# Editing a nanobody against a bacterial DUF1952 domain-containing protein

The target is a bacterial DUF1952 domain-containing protein: MDRGSKRPSRRTIVREMRGIPFFLLREYLEELGGTATRDDRVEGPGWRADLERMEPFRIGSLSVGQTKITLEMEDHLVDDFMERFSLKTLRAGA

The starting nanobody, numbered sequentially along its chain: EVQLVESGGGLVQAGGSLRLSCVASGIDIRTSAMAWYRQPPGNERDWVATIYKGRISYADSVKGRFTVSRDNAKNTLYLQMNSLEPEDTATYYCWDEIQGIWGQGTLVTVSS

The two are predicted to dock like this:
Amino acid sequence: MDRGSKRPSRRTIVREMRGIPFFLLREYLEELGGTATRDDRVEGPGWRADLERMEPFRIGSLSVGQTKITLEMEDHLVDDFMERFSLKTLRAGA
Amino acid sequence: EVQLVESGGGLVQAGGSLRLSCVASGIDIRTSAMAWYRQPPGNERDWVATIYKGRISYADSVKGRFTVSRDNAKNTLYLQMNSLEPEDTATYYCWDEIQGIWGQGTLVTVSS
């Protein structure tokens, strides 16, 4: 196995998630193989997610949370990870 | 019906302390994601702190000065605010992130 100085290409993926609580998004990332290394950061093999709270979005008399997720991820992980992430957030969202 | 009622706000000099309370009814705060937000005069609501299960998170601007706690027997969320600065002047709101419900707010004024 060649162990040169090459590193896998990485992508940055940004999503603004509405209607899913901050703590739940963090739990989803942990279920996808990550470990919370900070309150607002989850790290897994070859990927890192940073979470940023945004102003809650108002719907009538109620408000829902908004969270910005910034994923830094090795390219070869993206398709599978994003598919699994999308399935978790689809089931949680309204 | 879920209700959240904040209290404990008032006028305090810079460097002082206040403890805010948020009494919840209609929910069990042990199983909810509870947060404190604040709205400075003429500005949007800013996140202050959240407590969920055993995890507490704070905004950088209040870390080390503010402490969140709960009294489960009284179904009450607290915000202990120390080393207050004029920039902490705001209406403070309790928020149940799961239910999407806000309290009515309690005004904190920090004079220089």
């Amino acid at each position: 196995m060649d162990r040169g100085s090459k590193r896998p290409s990485r992508r940055t993926i940004v999503r603004e998630m509405r209607g899913i609580p901050f703590f739940l998004l963090r739990e989803y990332l942990e279920e996808l193989g990550g470990t919370a290394t900070r309150d607002d950061r989850v790290e897994g093999p070859g990927w890192r997610a940073d979470l940023e709270r945004m102003e809650p979005f108002r719907i009538g008399s109620l408000s829902v949370g908004q969270t910005k997720i910034t994923l830094e991820m090795e390219d070869h992980l993206v398709d599978d990870f994003m598919e699994r992430f999308s399935l978790k957030t689809l089931r949680a969202g309204a | 019906e879920v209700q959240l009622v904040e209290s404990g706000g008032g006028l305090v000099q810079a460097g002082g302390s206040l403890r805010l309370s948020c009494v919840a009814s209609g929910i069990d705060i042990r199983t909810s994601a509870m947060a404190w937000y604040r709205q400075p005069p003429g500005n949007e609501r800013d996140w202050v702190a959240t407590i969920y299960k055993g995890r507490i998170s704070y905004a950088d601007s209040v870390k080390g000065r503010f402490t969140v706690s709960r009294d489960n027997a009284k179904n009450t969320l607290y915000l202990q605010m120390n080393s207050l600065e004029p920039e902490d002047t705001a209406t403070y709101y309790c928020w149940d992130e799961i239910q999407g419900i806000w309290g009515q707010g309690t005004l904190v004024t920090v004079s220089s």

All structures and outcomes here are computed predictions, and no binding has been measured.

## Y52Q/I56N/W95V

The starting nanobody has no reliable placement on the target, so its Tyr52 and Ile56 in CDR2 and Trp95 in CDR3 have no assignable contacts. With these edits, predicted affinity worsens. The mutant is also unplaced, leaving no structural explanation.

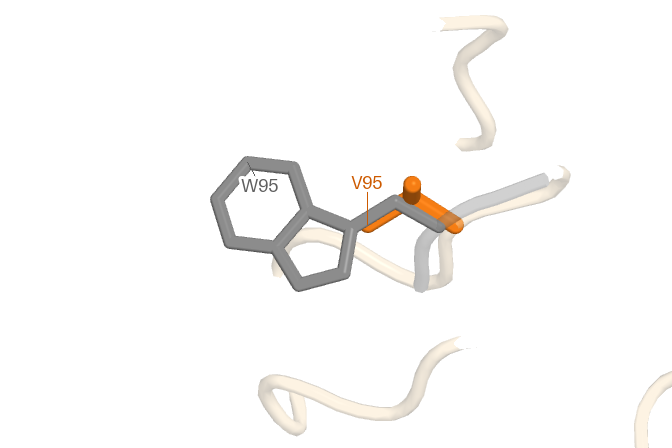
W95V, with the parent overlaid on the mutant's pose, the old side chain gray and the new orange; target residues, blue in close-ups, are too distant to appear. Throughout, dashed lines are the polar contacts of just the one model drawn; only those that persist from model to model count as bonds in the text.

## A33E/I56V

This mutant puts an acid at Ala33 in CDR1 and shortens Ile56, neither of which has a known partner. When the pair enters the parent, modelled binding weakens, and the pose remains uncertain.

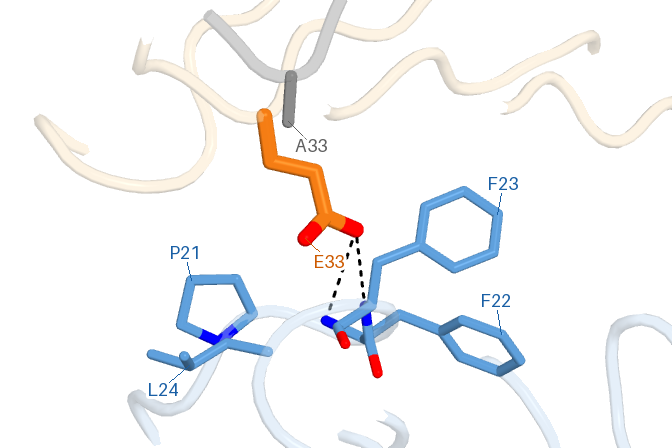
A33E beside target Pro21, Phe22, Phe23 and Leu24.

## A33M/S57Y/G100M

One small residue in each CDR of the unplaced parent becomes bulkier. The combination seems to diminish predicted affinity, and no dependable interface emerges.

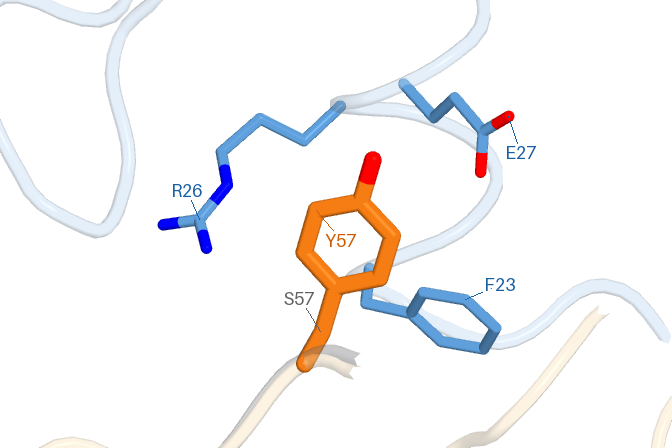
S57Y near target Phe23, Arg26 and Glu27, with the parent overlaid on the mutant's pose.

## S57R/G100H/I101Y

Binder Ser57 becomes positively charged, while Gly100 and Ile101 in CDR3 acquire rings; none has established contacts. These edits weaken computed binding, again without a pose that could show why.

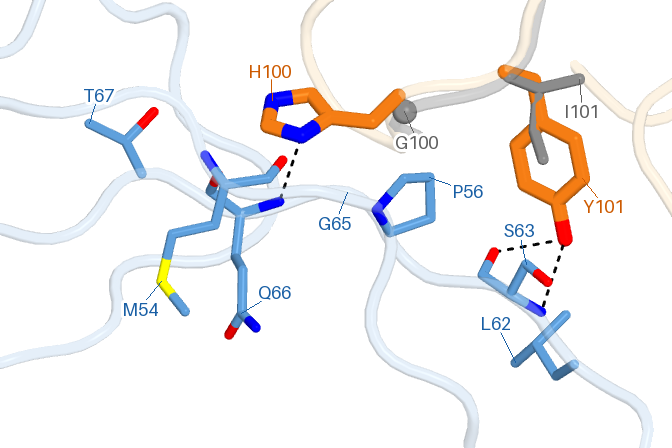
G100H/I101Y near target Pro56, Leu62, Ser63 and Gly65, with the parent overlaid on the mutant's pose.

## T50I/I101V

In the same unplaced parent, Thr50 in CDR2 loses its hydroxyl and Ile101 loses a carbon. Predicted affinity falls. The placement stays unresolved, and the starting sequence remains the parent.

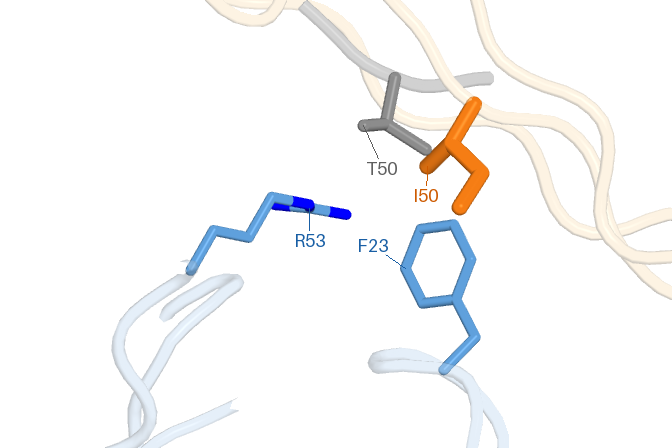
T50I beside target Phe23 and Arg53.

## Y52H/S57D

Two CDR2 residues without defined partners change: Tyr52 takes a smaller ring and Ser57 becomes acidic. When both are introduced, predicted binding improves greatly, and this mutant becomes the parent.

The nanobody now adopts a well-defined pose. Its His52 rests against target Phe23, and its Asp57 forms salt bridges with target Arg26 and Arg53, although it also lies against the like-charged target Asp39. The paired arginines plausibly outweigh that repulsion and anchor the loop, but neither edit can be credited alone.

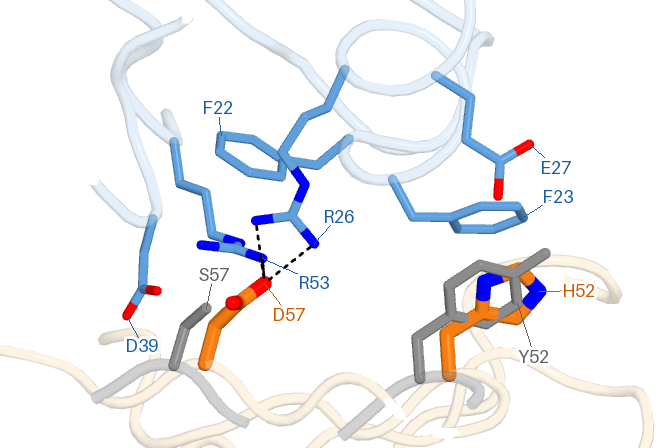
Y52H/S57D among target Phe23, Arg26, Asp39 and Arg53.

## R55Y/G100D

Binder Arg55 in CDR2 forms a salt bridge with target Glu30 and lies against target Arg26 despite their shared charge. Binder Gly100 makes a backbone-to-backbone hydrogen bond with target Ser63. Replacing both seems to diminish predicted affinity sharply.

The defined pose is lost. Tyrosine cannot supply the salt bridge, and a side chain at position 100 may hinder the close approach of the backbones.

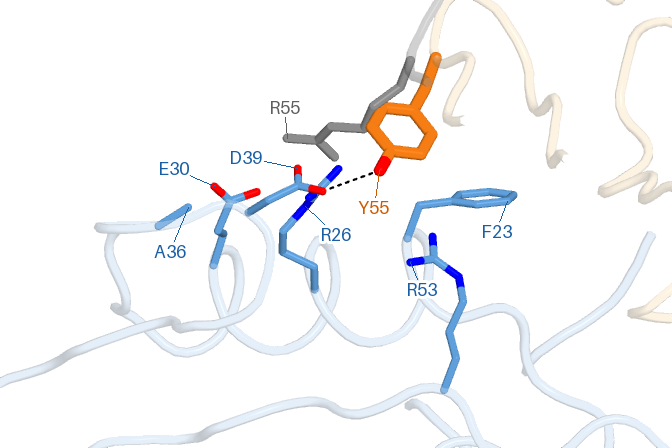
R55Y near target Arg26, Glu30, Ala36 and Asp39.

## T50S/D57E/W95F

The parent's Thr50 grazes target Arg53, its Asp57 bridges target Arg26 and Arg53, and its Trp95 covers target Pro56, Ser63 and Val64. These three edits greatly weaken modelled binding.

Binder Ser50 and Glu57 keep the earlier contacts, but Phe95 only brushes target Gly65. The pose shifts, and CDR3 loses its hydrogen bonds to target Phe22 and Ser63 and its packing against target Leu62. This pattern suggests that the smaller ring cannot hold CDR3 in place, though the other edits may contribute.

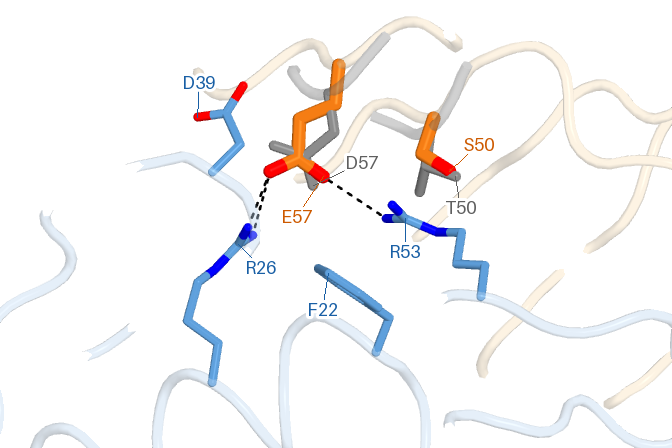
T50S/D57E with target Phe22, Arg26, Asp39 and Arg53.

## H52Y/R55Y/G100N

Binder His52, Arg55 and Gly100 engage target Phe23, Glu30 and Ser63, respectively. With all three replaced, predicted affinity drops steeply. The nanobody has no reliable placement, perhaps because ring packing, a salt bridge and a backbone contact are disturbed together.

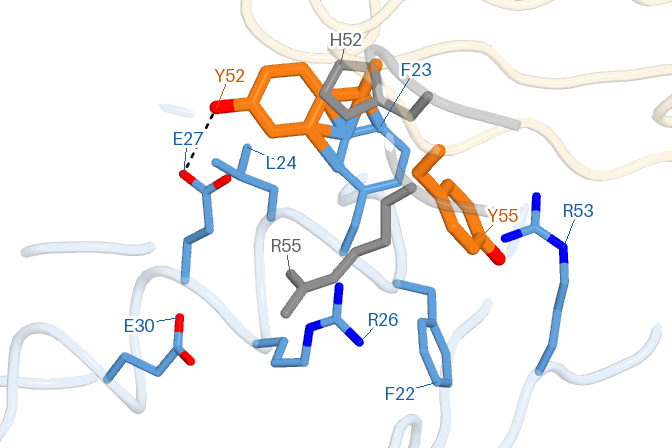
H52Y/R55Y near target Phe23, Arg26, Glu27 and Glu30.

## T31N/R55Y/D57E

Thr31 in CDR1 has no consistent partner, whereas binder Arg55 and Asp57 supply the CDR2 salt bridges. When these edits enter the parent, computed binding is much weaker.

Binder Asn31 remains out of steady contact, and Glu57 still bridges both target arginines. Binder Tyr55, however, only skims target Arg26 and has no bridge to target Glu30. That loss is the likeliest cause, and a new contact between binder Trp95 and target Gly65 apparently does not compensate.

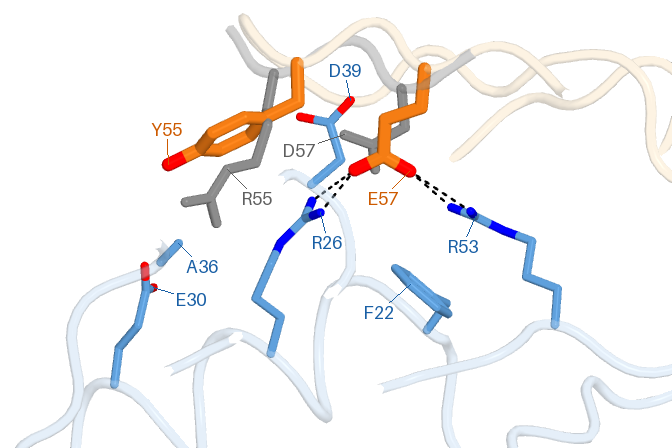
R55Y/D57E among target Arg26, Glu30, Asp39 and Arg53.

## R55Y/Y58R/I101D

The parent's Arg55 pairs with target Glu30, its Tyr58 brushes target Asp39, and its Ile101 sits against target Leu62. The edits seem to reduce predicted affinity severely. No clear pose survives. Besides losing the salt bridge, the mutant may pay for placing a charge beside a hydrophobic leucine.

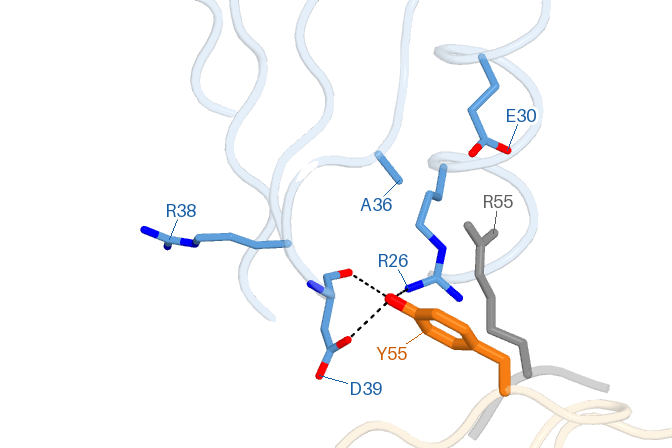
R55Y with target Arg26, Glu30, Arg38 and Asp39.

## H52Y/D57E

Binder His52, against target Phe23, reverts to tyrosine, while binder Asp57, paired with the target arginines, grows by one methylene. Together they weaken modelled binding greatly.

The pose becomes uncertain. Since Glu57 keeps its bridges in two earlier mutants, suspicion falls on Tyr52, whose larger ring may fit poorly beside target Phe23.

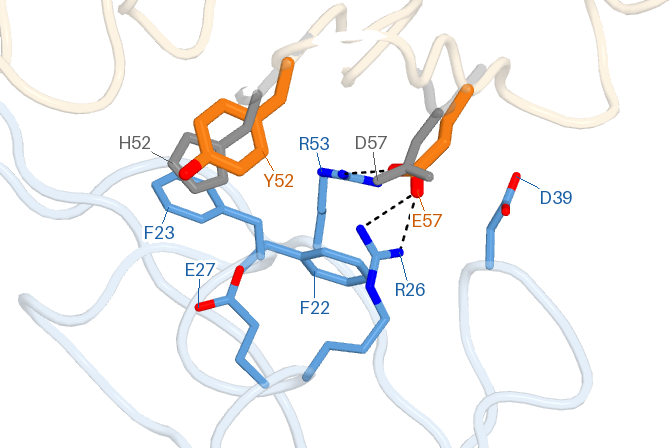
H52Y/D57E near target Phe23, Arg26, Asp39 and Arg53.

## I98V/Q99R

In CDR3, Ile98 lies against target Phe23 and Gln99 just reaches target Leu62. With this pair, predicted affinity improves, and the mutant becomes the parent.

Val98 and Arg99 make the same contacts as their predecessors, so the contacts do not explain the gain. Valine does preserve a hydrophobic surface suited to the target's aromatic ring.

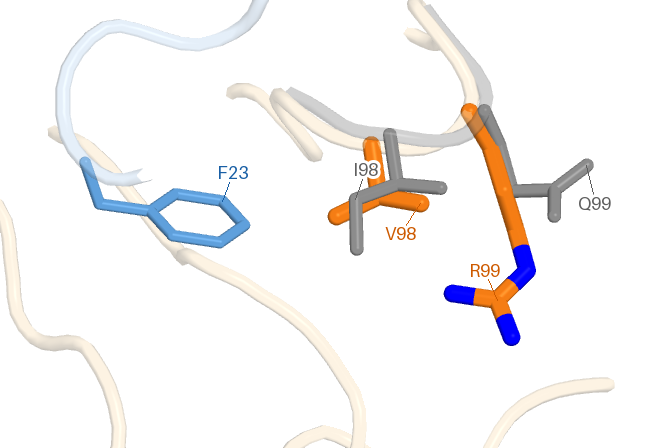
I98V/Q99R with target Phe23.

## D57N/W95L/G100A

Binder Asp57 holds the target arginines, Trp95 covers the patch around target Pro56, and Gly100 bonds to target Ser63. When all three are edited, computed binding weakens sharply. The nanobody loses its defined placement, plausibly because asparagine lacks the charge and leucine lacks the broad ring; alanine's methyl may add crowding.

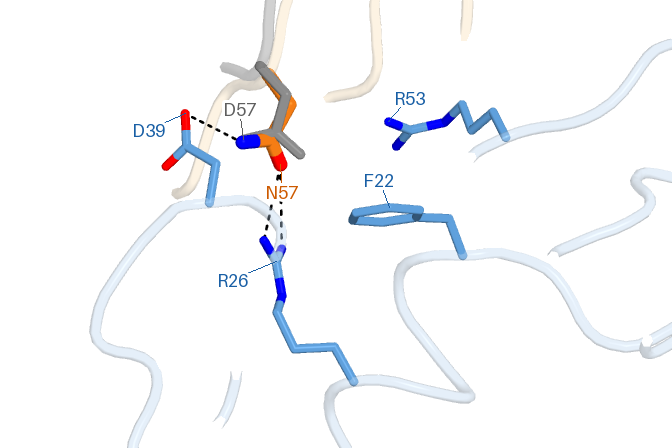
D57N with target Phe22, Arg26, Asp39 and Arg53.

## D28T/M34I/G54D

Asp28 and Met34 in CDR1 and Gly54 in CDR2 make no persistent contact with the target. Editing them seems to enhance predicted affinity, and all three edits pass into the parent.

The new residues make no steady contact either, and binder Glu97 loses its packing against target Pro21 and its hydrogen bond to the target Phe22 backbone. An effect on loop shape is possible, but the contacts leave the gain unexplained.

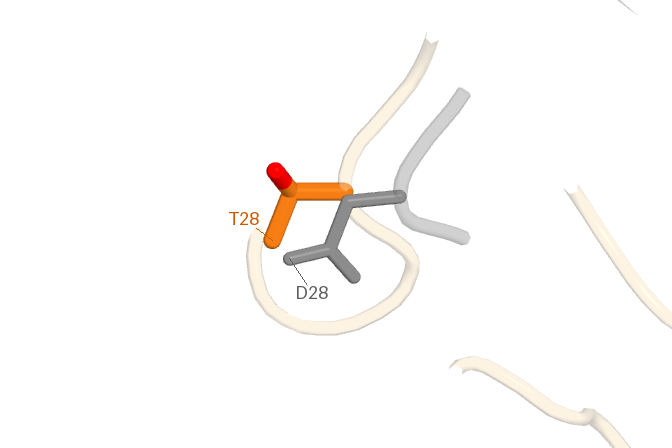
D28T, with no target residue near enough to draw.

## V98K/G100N

The parent's Val98 meets target Phe23, and its Gly100 pairs with the backbone of target Ser63. These edits greatly weaken predicted binding and leave no trustworthy pose. Lysine may suit the hydrophobic contact poorly, and asparagine may restrict a backbone shape that glycine allows.

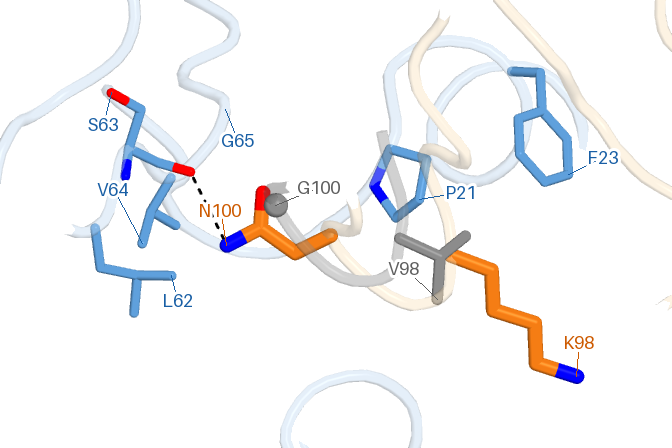
V98K/G100N near target Pro21, Phe23, Leu62 and Ser63.

## D57R/W95L/I101M

Binder Asp57 bridges target Arg26 and Arg53, while binder Trp95 and Ile101 cover target Pro56 and the stretch from Leu62 to Gly65. With these replacements, modelled affinity falls steeply. The placement is unresolved, as might follow from facing two arginines with a third while also removing the tryptophan ring.

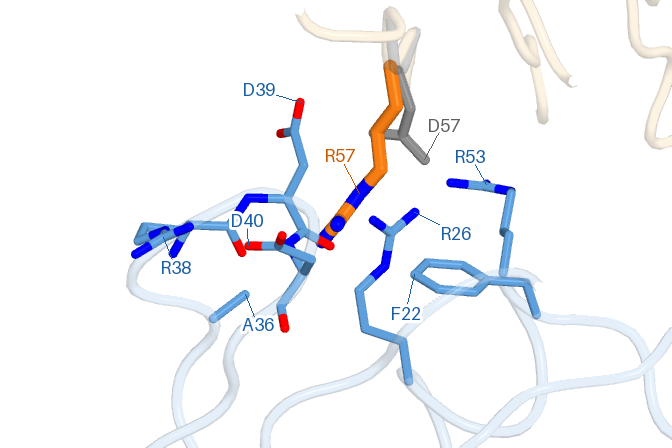
D57R near target Arg26, Asp39 and Arg53, with the mutant overlaid on the parent's pose.

## A33W/I56S/I101Y

The parent's Ala33 sits against target Phe23, its Ile56 grazes target Asp39, and its Ile101 meets target Leu62. When the edits are introduced, predicted binding is far weaker. No settled pose remains, possibly because large rings crowd sites that smaller side chains already fill.

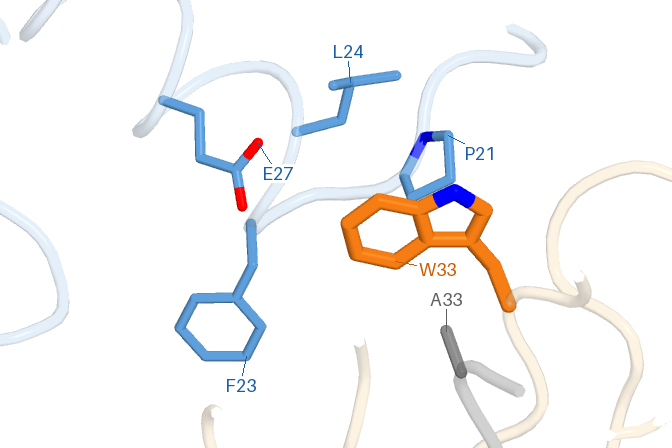
A33W beside target Pro21, Phe23, Leu24 and Glu27.

## R55K/R99Y

Binder Arg55 bridges to target Glu30, and binder Arg99 lightly contacts target Leu62. The pair of edits seems to diminish computed affinity greatly.

Lys55 still lies against target Arg26 but now pairs with target Asp39 in place of Glu30, while Tyr99 keeps the light contact. Positive charge alone may therefore be insufficient at position 55, although losing Arg99 could also matter.

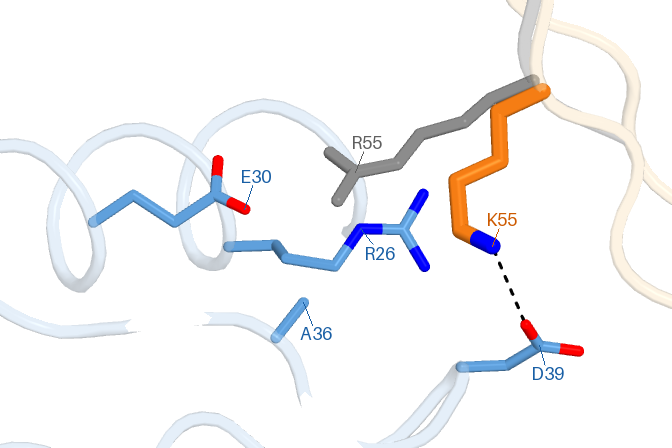
R55K with target Arg26, Glu30, Ala36 and Asp39.

## D28T/M34I/Y52H/G54D/S57D/I98V/Q99R together

The best design overall carries these seven edits, has a confidently modelled interface, and is predicted to bind far better than the starting nanobody.

Its sequence is: EVQLVESGGGLVQAGGSLRLSCVASGITIRTSAIAWYRQPPGNERDWVATIHKDRIDYADSVKGRFTVSRDNAKNTLYLQMNSLEPEDTATYYCWDEVRGIWGQGTLVTVSS

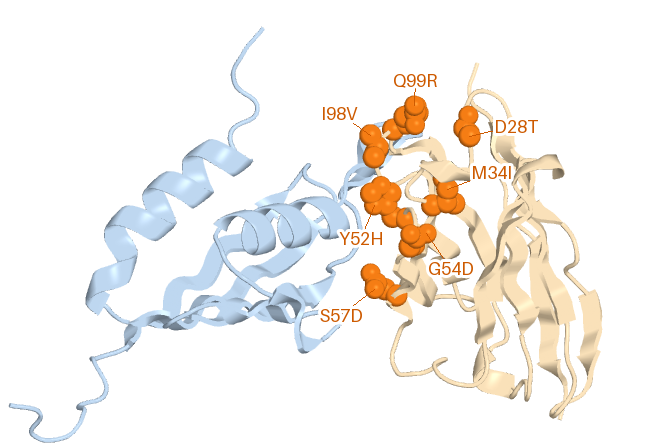
The final complex, with the target pale blue, the binder pale orange and side chains that differ from the start as orange spheres.

## What this target wants from a binder

The predictions favor matched charges in CDR2: aspartate at 57 for target Arg26 and Arg53, and arginine at 55 for target Glu30. Around target Phe23, they favor the binder's compact Ala33, His52 and Val98.

Along target Pro56 and Leu62 to Gly65, they favor a broad tryptophan ring at binder position 95, glycine at 100 for the backbone hydrogen bond, and an aliphatic isoleucine at 101. The nanobody framework contributes too, with Tyr37 and Trp102 against target Pro56, Trp102 hydrogen-bonded to target Ser63, and Trp47 against target Arg53.

The predictions disfavor mutants that neutralize or reverse the charge at binder position 57, replace Arg55, restore Tyr52, shrink Trp95, enlarge Ala33 or Gly100, or put a charge at 98 or 101. Even conservative edits at the interface can fare poorly. Every mutant combines several edits, so each preference for a single position remains an inference.